Client: How does a binder grip a site that mixes greasy side chains with acidic ones and exposed backbone? Covering the first risks burying the others without partners. The target is a Bacteroidota protein containing a helix-turn-helix domain, and the binder is a nanobody, numbered sequentially along its chain.

Target sequence: MELTNVEILEAARKRTDKTQADVAKALGISLPTYNRWIKGGNFDDVMLVHADILEELLKVKFSVIHTEKGRGVKITMA

Starting nanobody: QVKLEESGGGSVQAGGSLRLSCAASGHISSRGNRGWFRQVPGKEREGVARISRSTGAAWYADSVRDRFTISQDNAKNTVYLQMNSLKLEDTAIYYCTLFQLRRGSTVTTIEVWGQGTQVTVSS

Here is the predicted structure of the unmutated complex.
Amino acid sequence: MELTNVEILEAARKRTDKTQADVAKALGISLPTYNRWIKGGNFDDVMLVHADILEELLKVKFSVIHTEKGRGVKITMA
Amino acid sequence: QVKLEESGGGSVQAGGSLRLSCAASGHISSRGNRGWFRQVPGKEREGVARISRSTGAAWYADSVRDRFTISQDNAKNTVYLQMNSLKLEDTAIYYCTLFQLRRGSTVTTIEVWGQGTQVTVSS
Repeated sequence: MELTNVEILEAARKRTDKTQADVAKALGISLPTYNRWIKGGNFDDVMLVHADILEELLKVKFSVIHTEKGRGVKITMA
Repeated sequence: QVKLEESGGGSVQAGGSLRLSCAASGHISSRGNRGWFRQVPGKEREGVARISRSTGAAWYADSVRDRFTISQDNAKNTVYLQMNSLKLEDTAIYYCTLFQLRRGSTVTTIEVWGQGTQVTVSS
């Protein structure tokens, strides 16, 4: 498993034929904000707060995992 | 129809606290998120805080982190914003929001906004 969470999410977006603008609109944010989100820090909180929409929109499942640095997120294709 | 009603706004001196409430009525999915935006007249709305309905995970804008706390009571379909250590720059109209996917659609969100409640912080 070599993909980052951002790469997995972007692969899911492409597989489901959603544009980045489609995702941004579904989350209630601008496209530039979406782009900063996928490149920025604190990505796990952003994913978890939007998980209900992202799972349905992109056909993924988010799972909470526990690491040495605390709570993290694992993304699998649904 | 989903409707949102804010309450709890008002005037307070800098350093004080307010608690905003937002009750939702109508058909509310158990999945989605709730949150708060604010707007200073003449400027664009900015996100303040959001909370996942299903998980309780929360997000905060950097400008309010550690001062504001979002919480929810799903049994009452109500979300709260506890605002502590208020500053002059927190003066704005605060809008509660609800986002959920429209039933029967893979891309369309139901996006609902409240009417807004004024928060005024004075020195």

Consultant: Each mutation poses that problem locally. All structures and outcomes here are computed predictions, with no measured affinities behind them.

Client: Take L101I, in the binder's CDR3. The leucine rests on target I53 and E56.

Consultant: It comes out ahead of the starting design in the prediction and becomes the current lead. Isoleucine keeps the same partners, and binder R103 gains a salt bridge to target E56. The earlier branching may settle the loop in a way that favors this pairing.

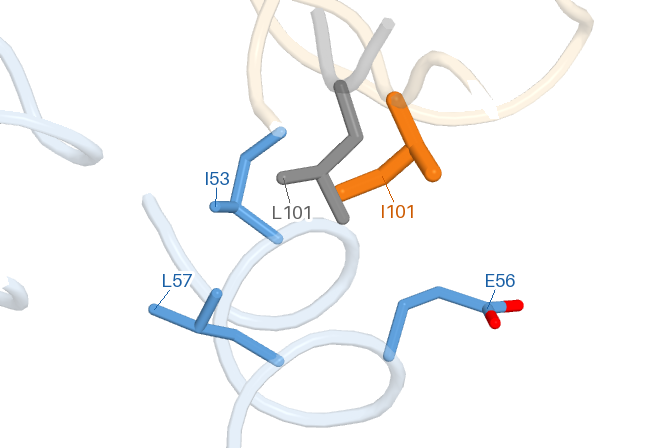
L101I beside target I53, E56 and L57, with the old side chain gray, the new one orange and target residues blue. Throughout, dashed lines are the polar contacts of just the one model drawn; the text goes by what most predictions agree on, which may be fewer bonds.

Client: What about T109Y, also in CDR3, where threonine sits against target A26?

Consultant: Predicted affinity decreases sharply. Tyrosine lies on target I53 and E56 instead, and although binder F37 reaches target G28, binder R31 loses its salt bridge to E56. The ring probably cannot fit where threonine does.

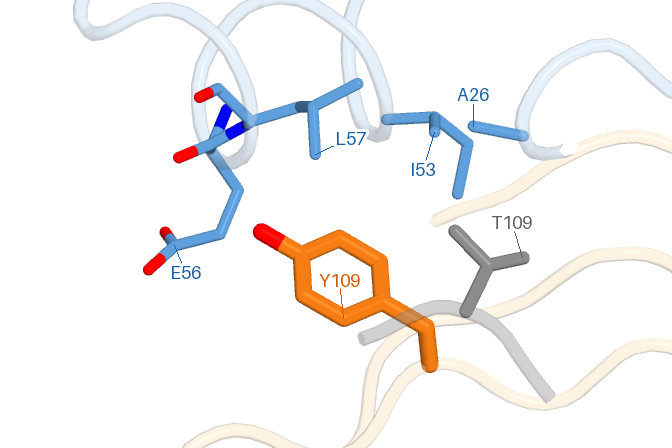
T109Y with target A26, I53, E56 and L57.

Client: And T109W, replacing that same contact with target A26?

Consultant: It ranks far lower, and no reliable bound arrangement emerges. Excess bulk is a plausible cause.

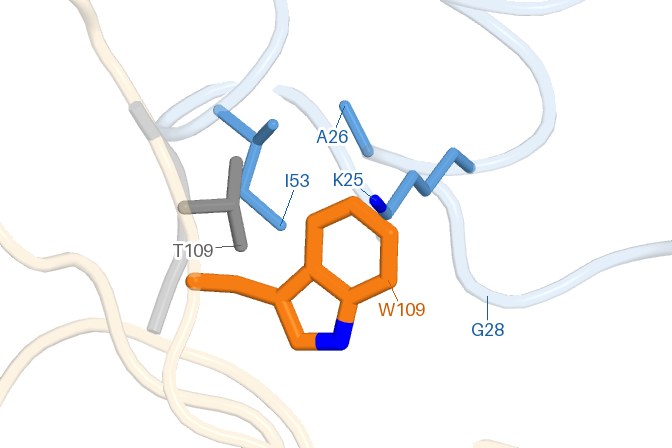
T109W with target K25, A26, G28 and I53.

Client: Next, R31K and N33V in CDR1 come with F99L in CDR3. On the target, R31 forms salt bridges with D52, E55 and E56, N33 only grazes V49, H50 and I53, and F99 lies on L27 and G28.

Consultant: The combination is predicted to stabilize the complex, and all three are carried forward. K31 lies against target D52 and keeps just the E56 bridge. V33 packs against target V49 and H50, and L99 against L27 and I53. Binder W59 gains target W37, and T109 hydrogen-bonds to the target's A26 backbone, while binder G32 loses its backbone bond to D52. Better nonpolar packing may outweigh the polar losses, but no single mutation can be credited.

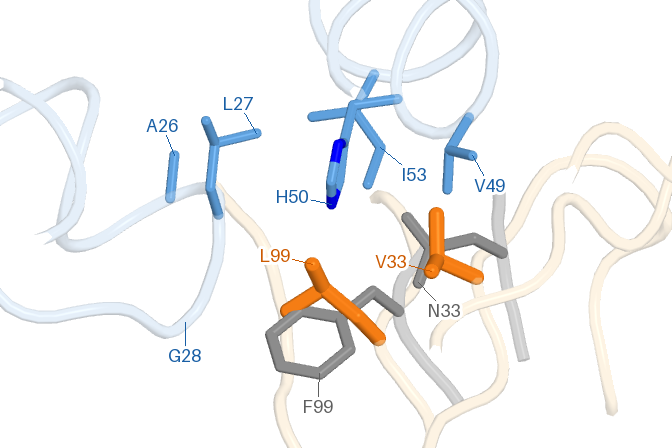
F99L and N33V with target A26, L27, G28, V49, H50 and I53.

Client: How does L99A fare, given that the leucine touches target L27 and I53?

Consultant: It falls far behind the current lead in the prediction. Alanine retains only L27, and binder K31 loses its bridge to target E56. New contacts elsewhere, including binder E44 with target R36, apparently cannot make up for a gap over I53.

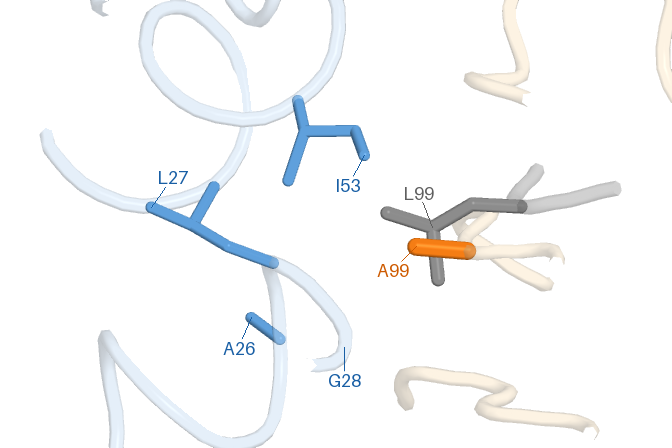
L99A with target A26, L27, G28 and I53.

Client: Then V33Y, where the valine meets target V49 and H50?

Consultant: This is predicted to be very harmful, with no dependable placement of the binder. The space may be too tight for tyrosine, though there are no contacts to confirm that.

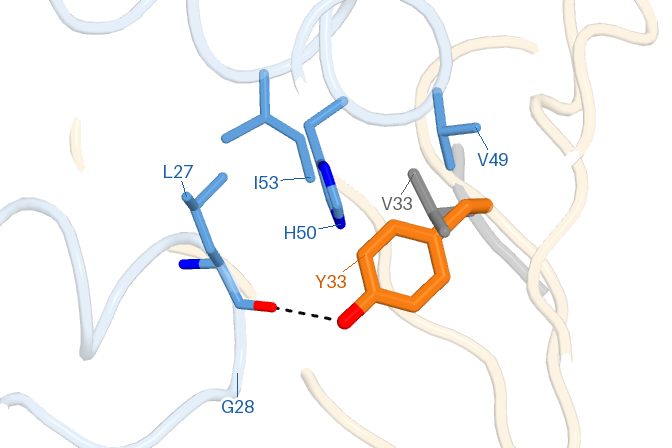
V33Y with target L27, G28, V49, H50 and I53.

Client: L99R puts a charge where leucine covers target L27 and I53. What happens?

Consultant: It ranks lower. Arginine keeps both contacts, adds target A26 and hydrogen-bonds to the backbone of K25 and A26. Binder G32 regains its bond to target D52, but K31 loses its E56 bridge. The long chain probably stands in for leucine in part, while the new bonds fail to repay the cost of stripping water from a charge.

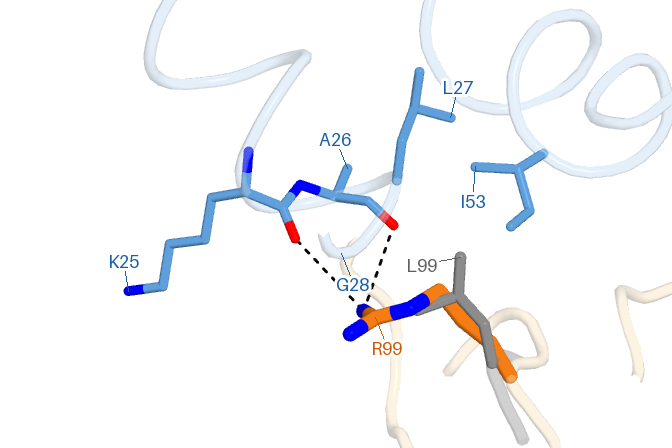
L99R with target K25, A26, L27, G28 and I53.

Client: Consider S30Y in CDR1 with S52I and A58N in CDR2. S30 has no consistent target partner, S52 sits against target V49, and A58 only brushes it.

Consultant: Predicted affinity decreases greatly. Y30 and N58 add no contacts, while I52 touches target V49 and D52. Binder R50 loses its bond to the target's G28 backbone, and binder A57 leaves V49. Crowding by isoleucine is possible, but this trial cannot separate the three.

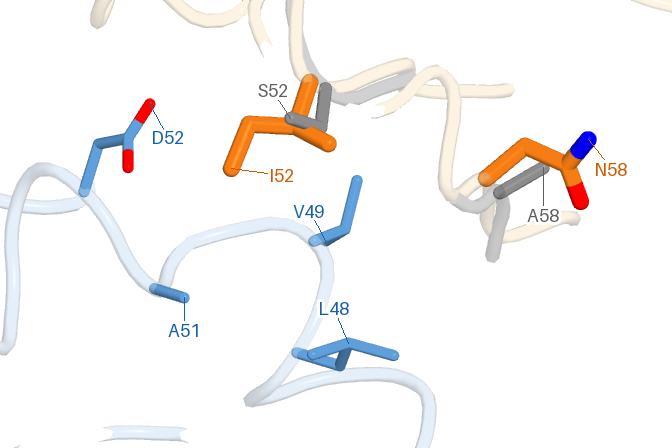
S52I and A58N with target L48, V49, A51 and D52.

Client: And L99I, again replacing the leucine on target L27 and I53?

Consultant: It is predicted to be harmless but no better, so leucine stays. Isoleucine keeps both partners, and binder V33 also reaches I53. A medium-sized aliphatic chain seems to matter more here than its branching.

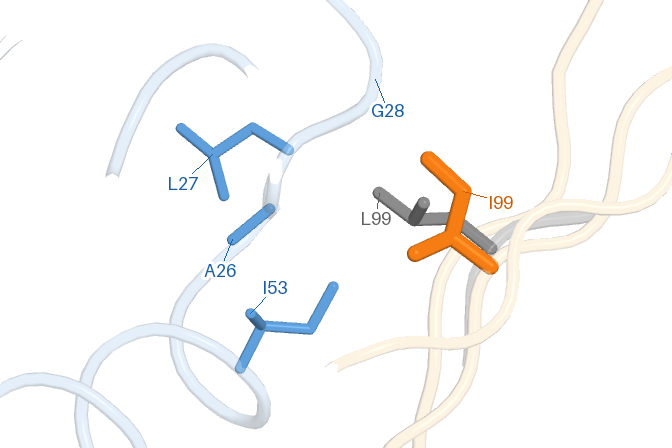
L99I with target A26, L27, G28 and I53.

Client: R50E reverses a charge in CDR2. The arginine hydrogen-bonds to target H50 and the backbone of L27 and G28, and lies against W37.

Consultant: It is predicted to destabilize the complex severely, leaving no trustworthy pose. Backbone carbonyls need hydrogen-bond donors, which arginine supplies and glutamate does not. That is the likely trouble.

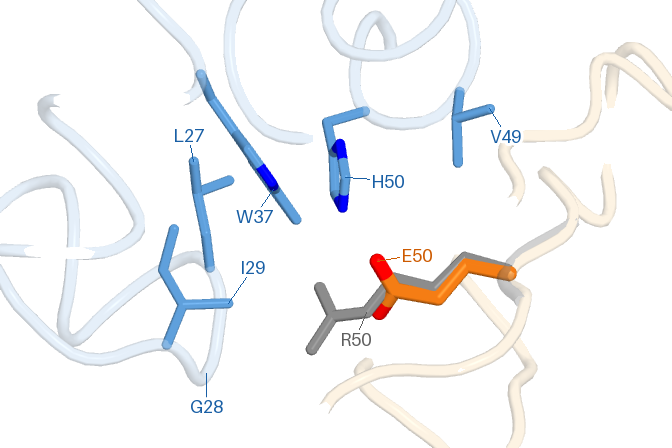
R50E laid onto the earlier design's pose, with target L27, G28, I29, W37, V49 and H50.

Client: What does T109W do in the current lead, where threonine bonds to the target's A26 backbone and touches A26 and I53?

Consultant: Again it ranks far lower. This time tryptophan finds a position, against target A26, I53 and L57, but the hydrogen bond is gone. Broader coverage seems a poor trade for a small, polar fit.

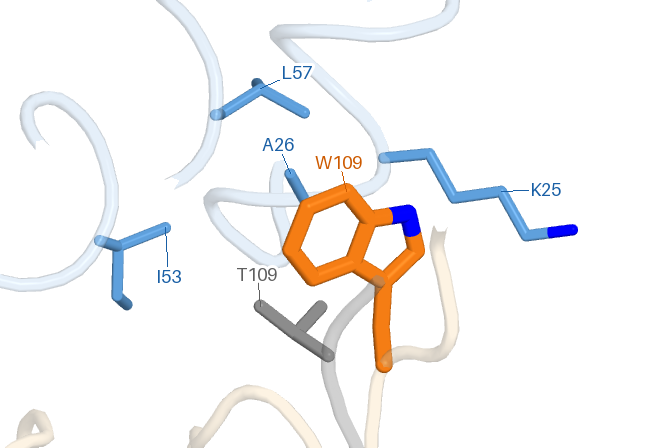
T109W with target K25, A26, I53 and L57.

Client: Now I51L and S54A in CDR2, with T109V. I51 skims target V49, S54 hydrogen-bonds to target D52, and T109 has those A26 and I53 contacts.

Consultant: The set comes out far behind in the prediction. L51 still skims V49, A54 hardly meets D52, and V109 keeps only its packing on A26. Binder K31 also loses its bridge to target E56. Removing the hydroxyls probably leaves polar target groups unsatisfied, though the blame cannot be divided.

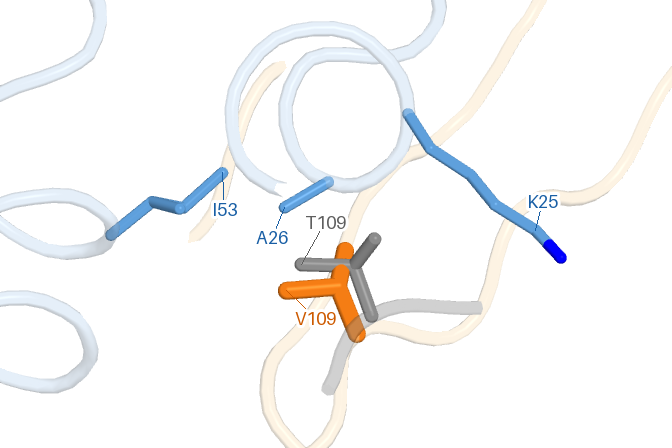
T109V with target K25, A26 and I53.

Client: Does R50S differ from the charge reversal? It replaces the arginine's links to target L27, G28, W37 and H50 with a small neutral side chain.

Consultant: It too is predicted to be very harmful. Serine scarcely reaches target V49 and H50, and binder T109 loses its bond to the A26 backbone. Polarity without reach appears insufficient.

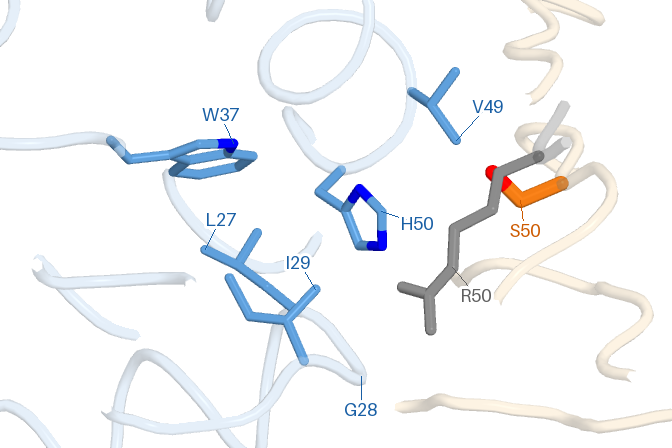
R50S with target L27, G28, I29, W37, V49 and H50.

Client: What about S52V by itself, where the binder's serine rests on target V49?

Consultant: Predicted affinity decreases steeply. Valine still touches V49, but binder V33 loses target H50, and binder A57 loses L48 and V49. A branched side chain may wedge its neighbors away, which would also fit the trial containing S52I.

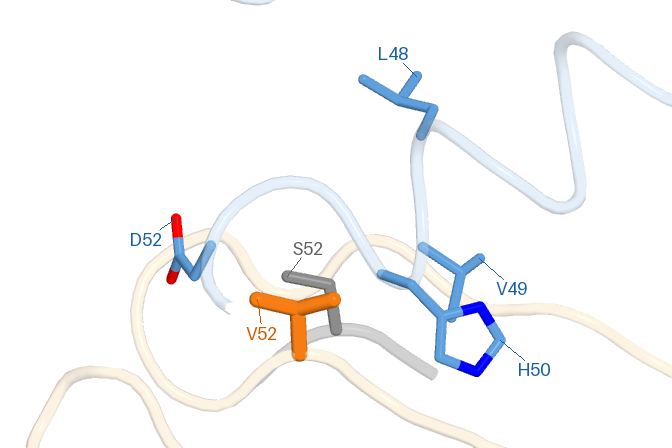
S52V with target L48, V49, H50 and D52.

Client: R50F offers a ring in place of the arginine that lies on target W37 and bonds to L27, G28 and H50. How does it rank?

Consultant: It ranks much lower. Phenylalanine packs against target W37 and H50, while binder F37 gains target I29 and L99 gains G28, but the arginine's hydrogen bonds vanish. Taken with glutamate and serine, this suggests a need for both length and donors.

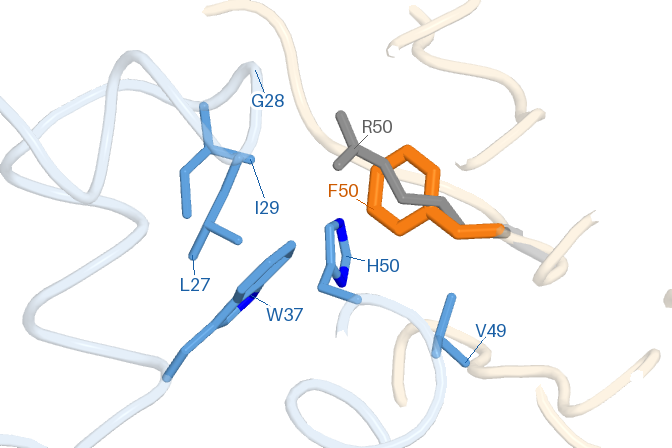
R50F with target L27, G28, I29, W37, V49 and H50.

Client: And W59L in CDR2, where tryptophan covers target W37 and V46?

Consultant: The prediction is about level, so tryptophan stays. Leucine keeps both partners and adds target D45 and V49, while binder K31 loses its E56 bridge. This patch seems to accept nonpolar cover without requiring a ring.

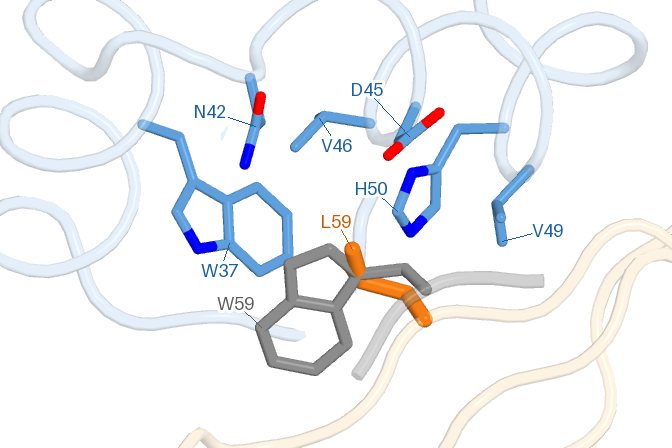
W59L with target W37, N42, D45, V46, V49 and H50.

Client: How about A57Y, also in CDR2? The alanine touches target L48 and V49.

Consultant: It is predicted to be helpful and becomes the current lead. Tyrosine keeps L48, gives up V49 and extends to V64 and R71 on the target's strands. There appears to be room here for a ring to cover surface that alanine cannot reach.

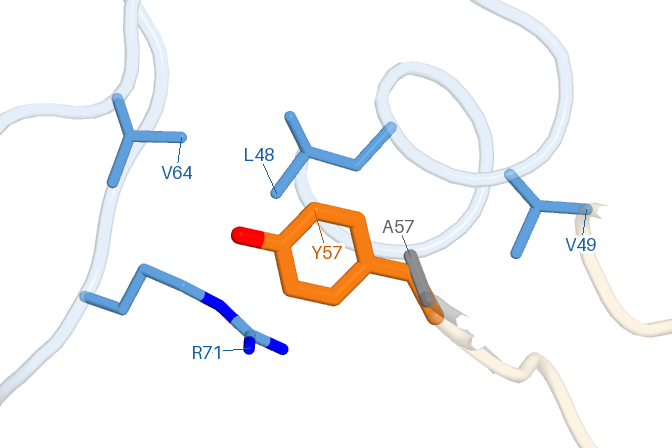
A57Y with target L48, V49, V64 and R71.

Client: Which design is best overall?

Consultant: That one, carrying R31K, N33V, A57Y, F99L and L101I. It ranks far higher than the start, with a confidently predicted interface.

Final nanobody: QVKLEESGGGSVQAGGSLRLSCAASGHISSKGVRGWFRQVPGKEREGVARISRSTGYAWYADSVRDRFTISQDNAKNTVYLQMNSLKLEDTAIYYCTLLQIRRGSTVTTIEVWGQGTQVTVSS

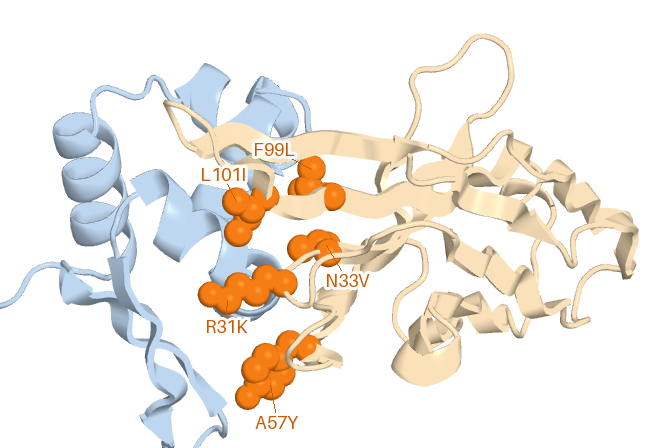
The whole final complex, with the target pale blue, the binder pale orange and side chains that differ from the start as orange spheres.

Client: So what does this target want from a binder?

Consultant: The predictions favor aliphatic packing beside well-placed hydrogen-bond donors. On the binder, that means leucine or isoleucine at 99 over target L27 and I53, isoleucine at 101, and a compact residue such as valine at 33. Position 57 benefits from tyrosine reaching target V64 and R71, while 59 accepts tryptophan or leucine against W37.

Among polar contacts, they favor binder R50 against the target's L27 and G28 backbone and H50, and T109 against the A26 backbone. Binder S54 and R103 pair with target D52 and E56, though neither is tested alone. The changes to avoid are replacing R50, putting large rings at 33 or 109, adding branched bulk at 52, and shrinking 99 or giving it a positive charge.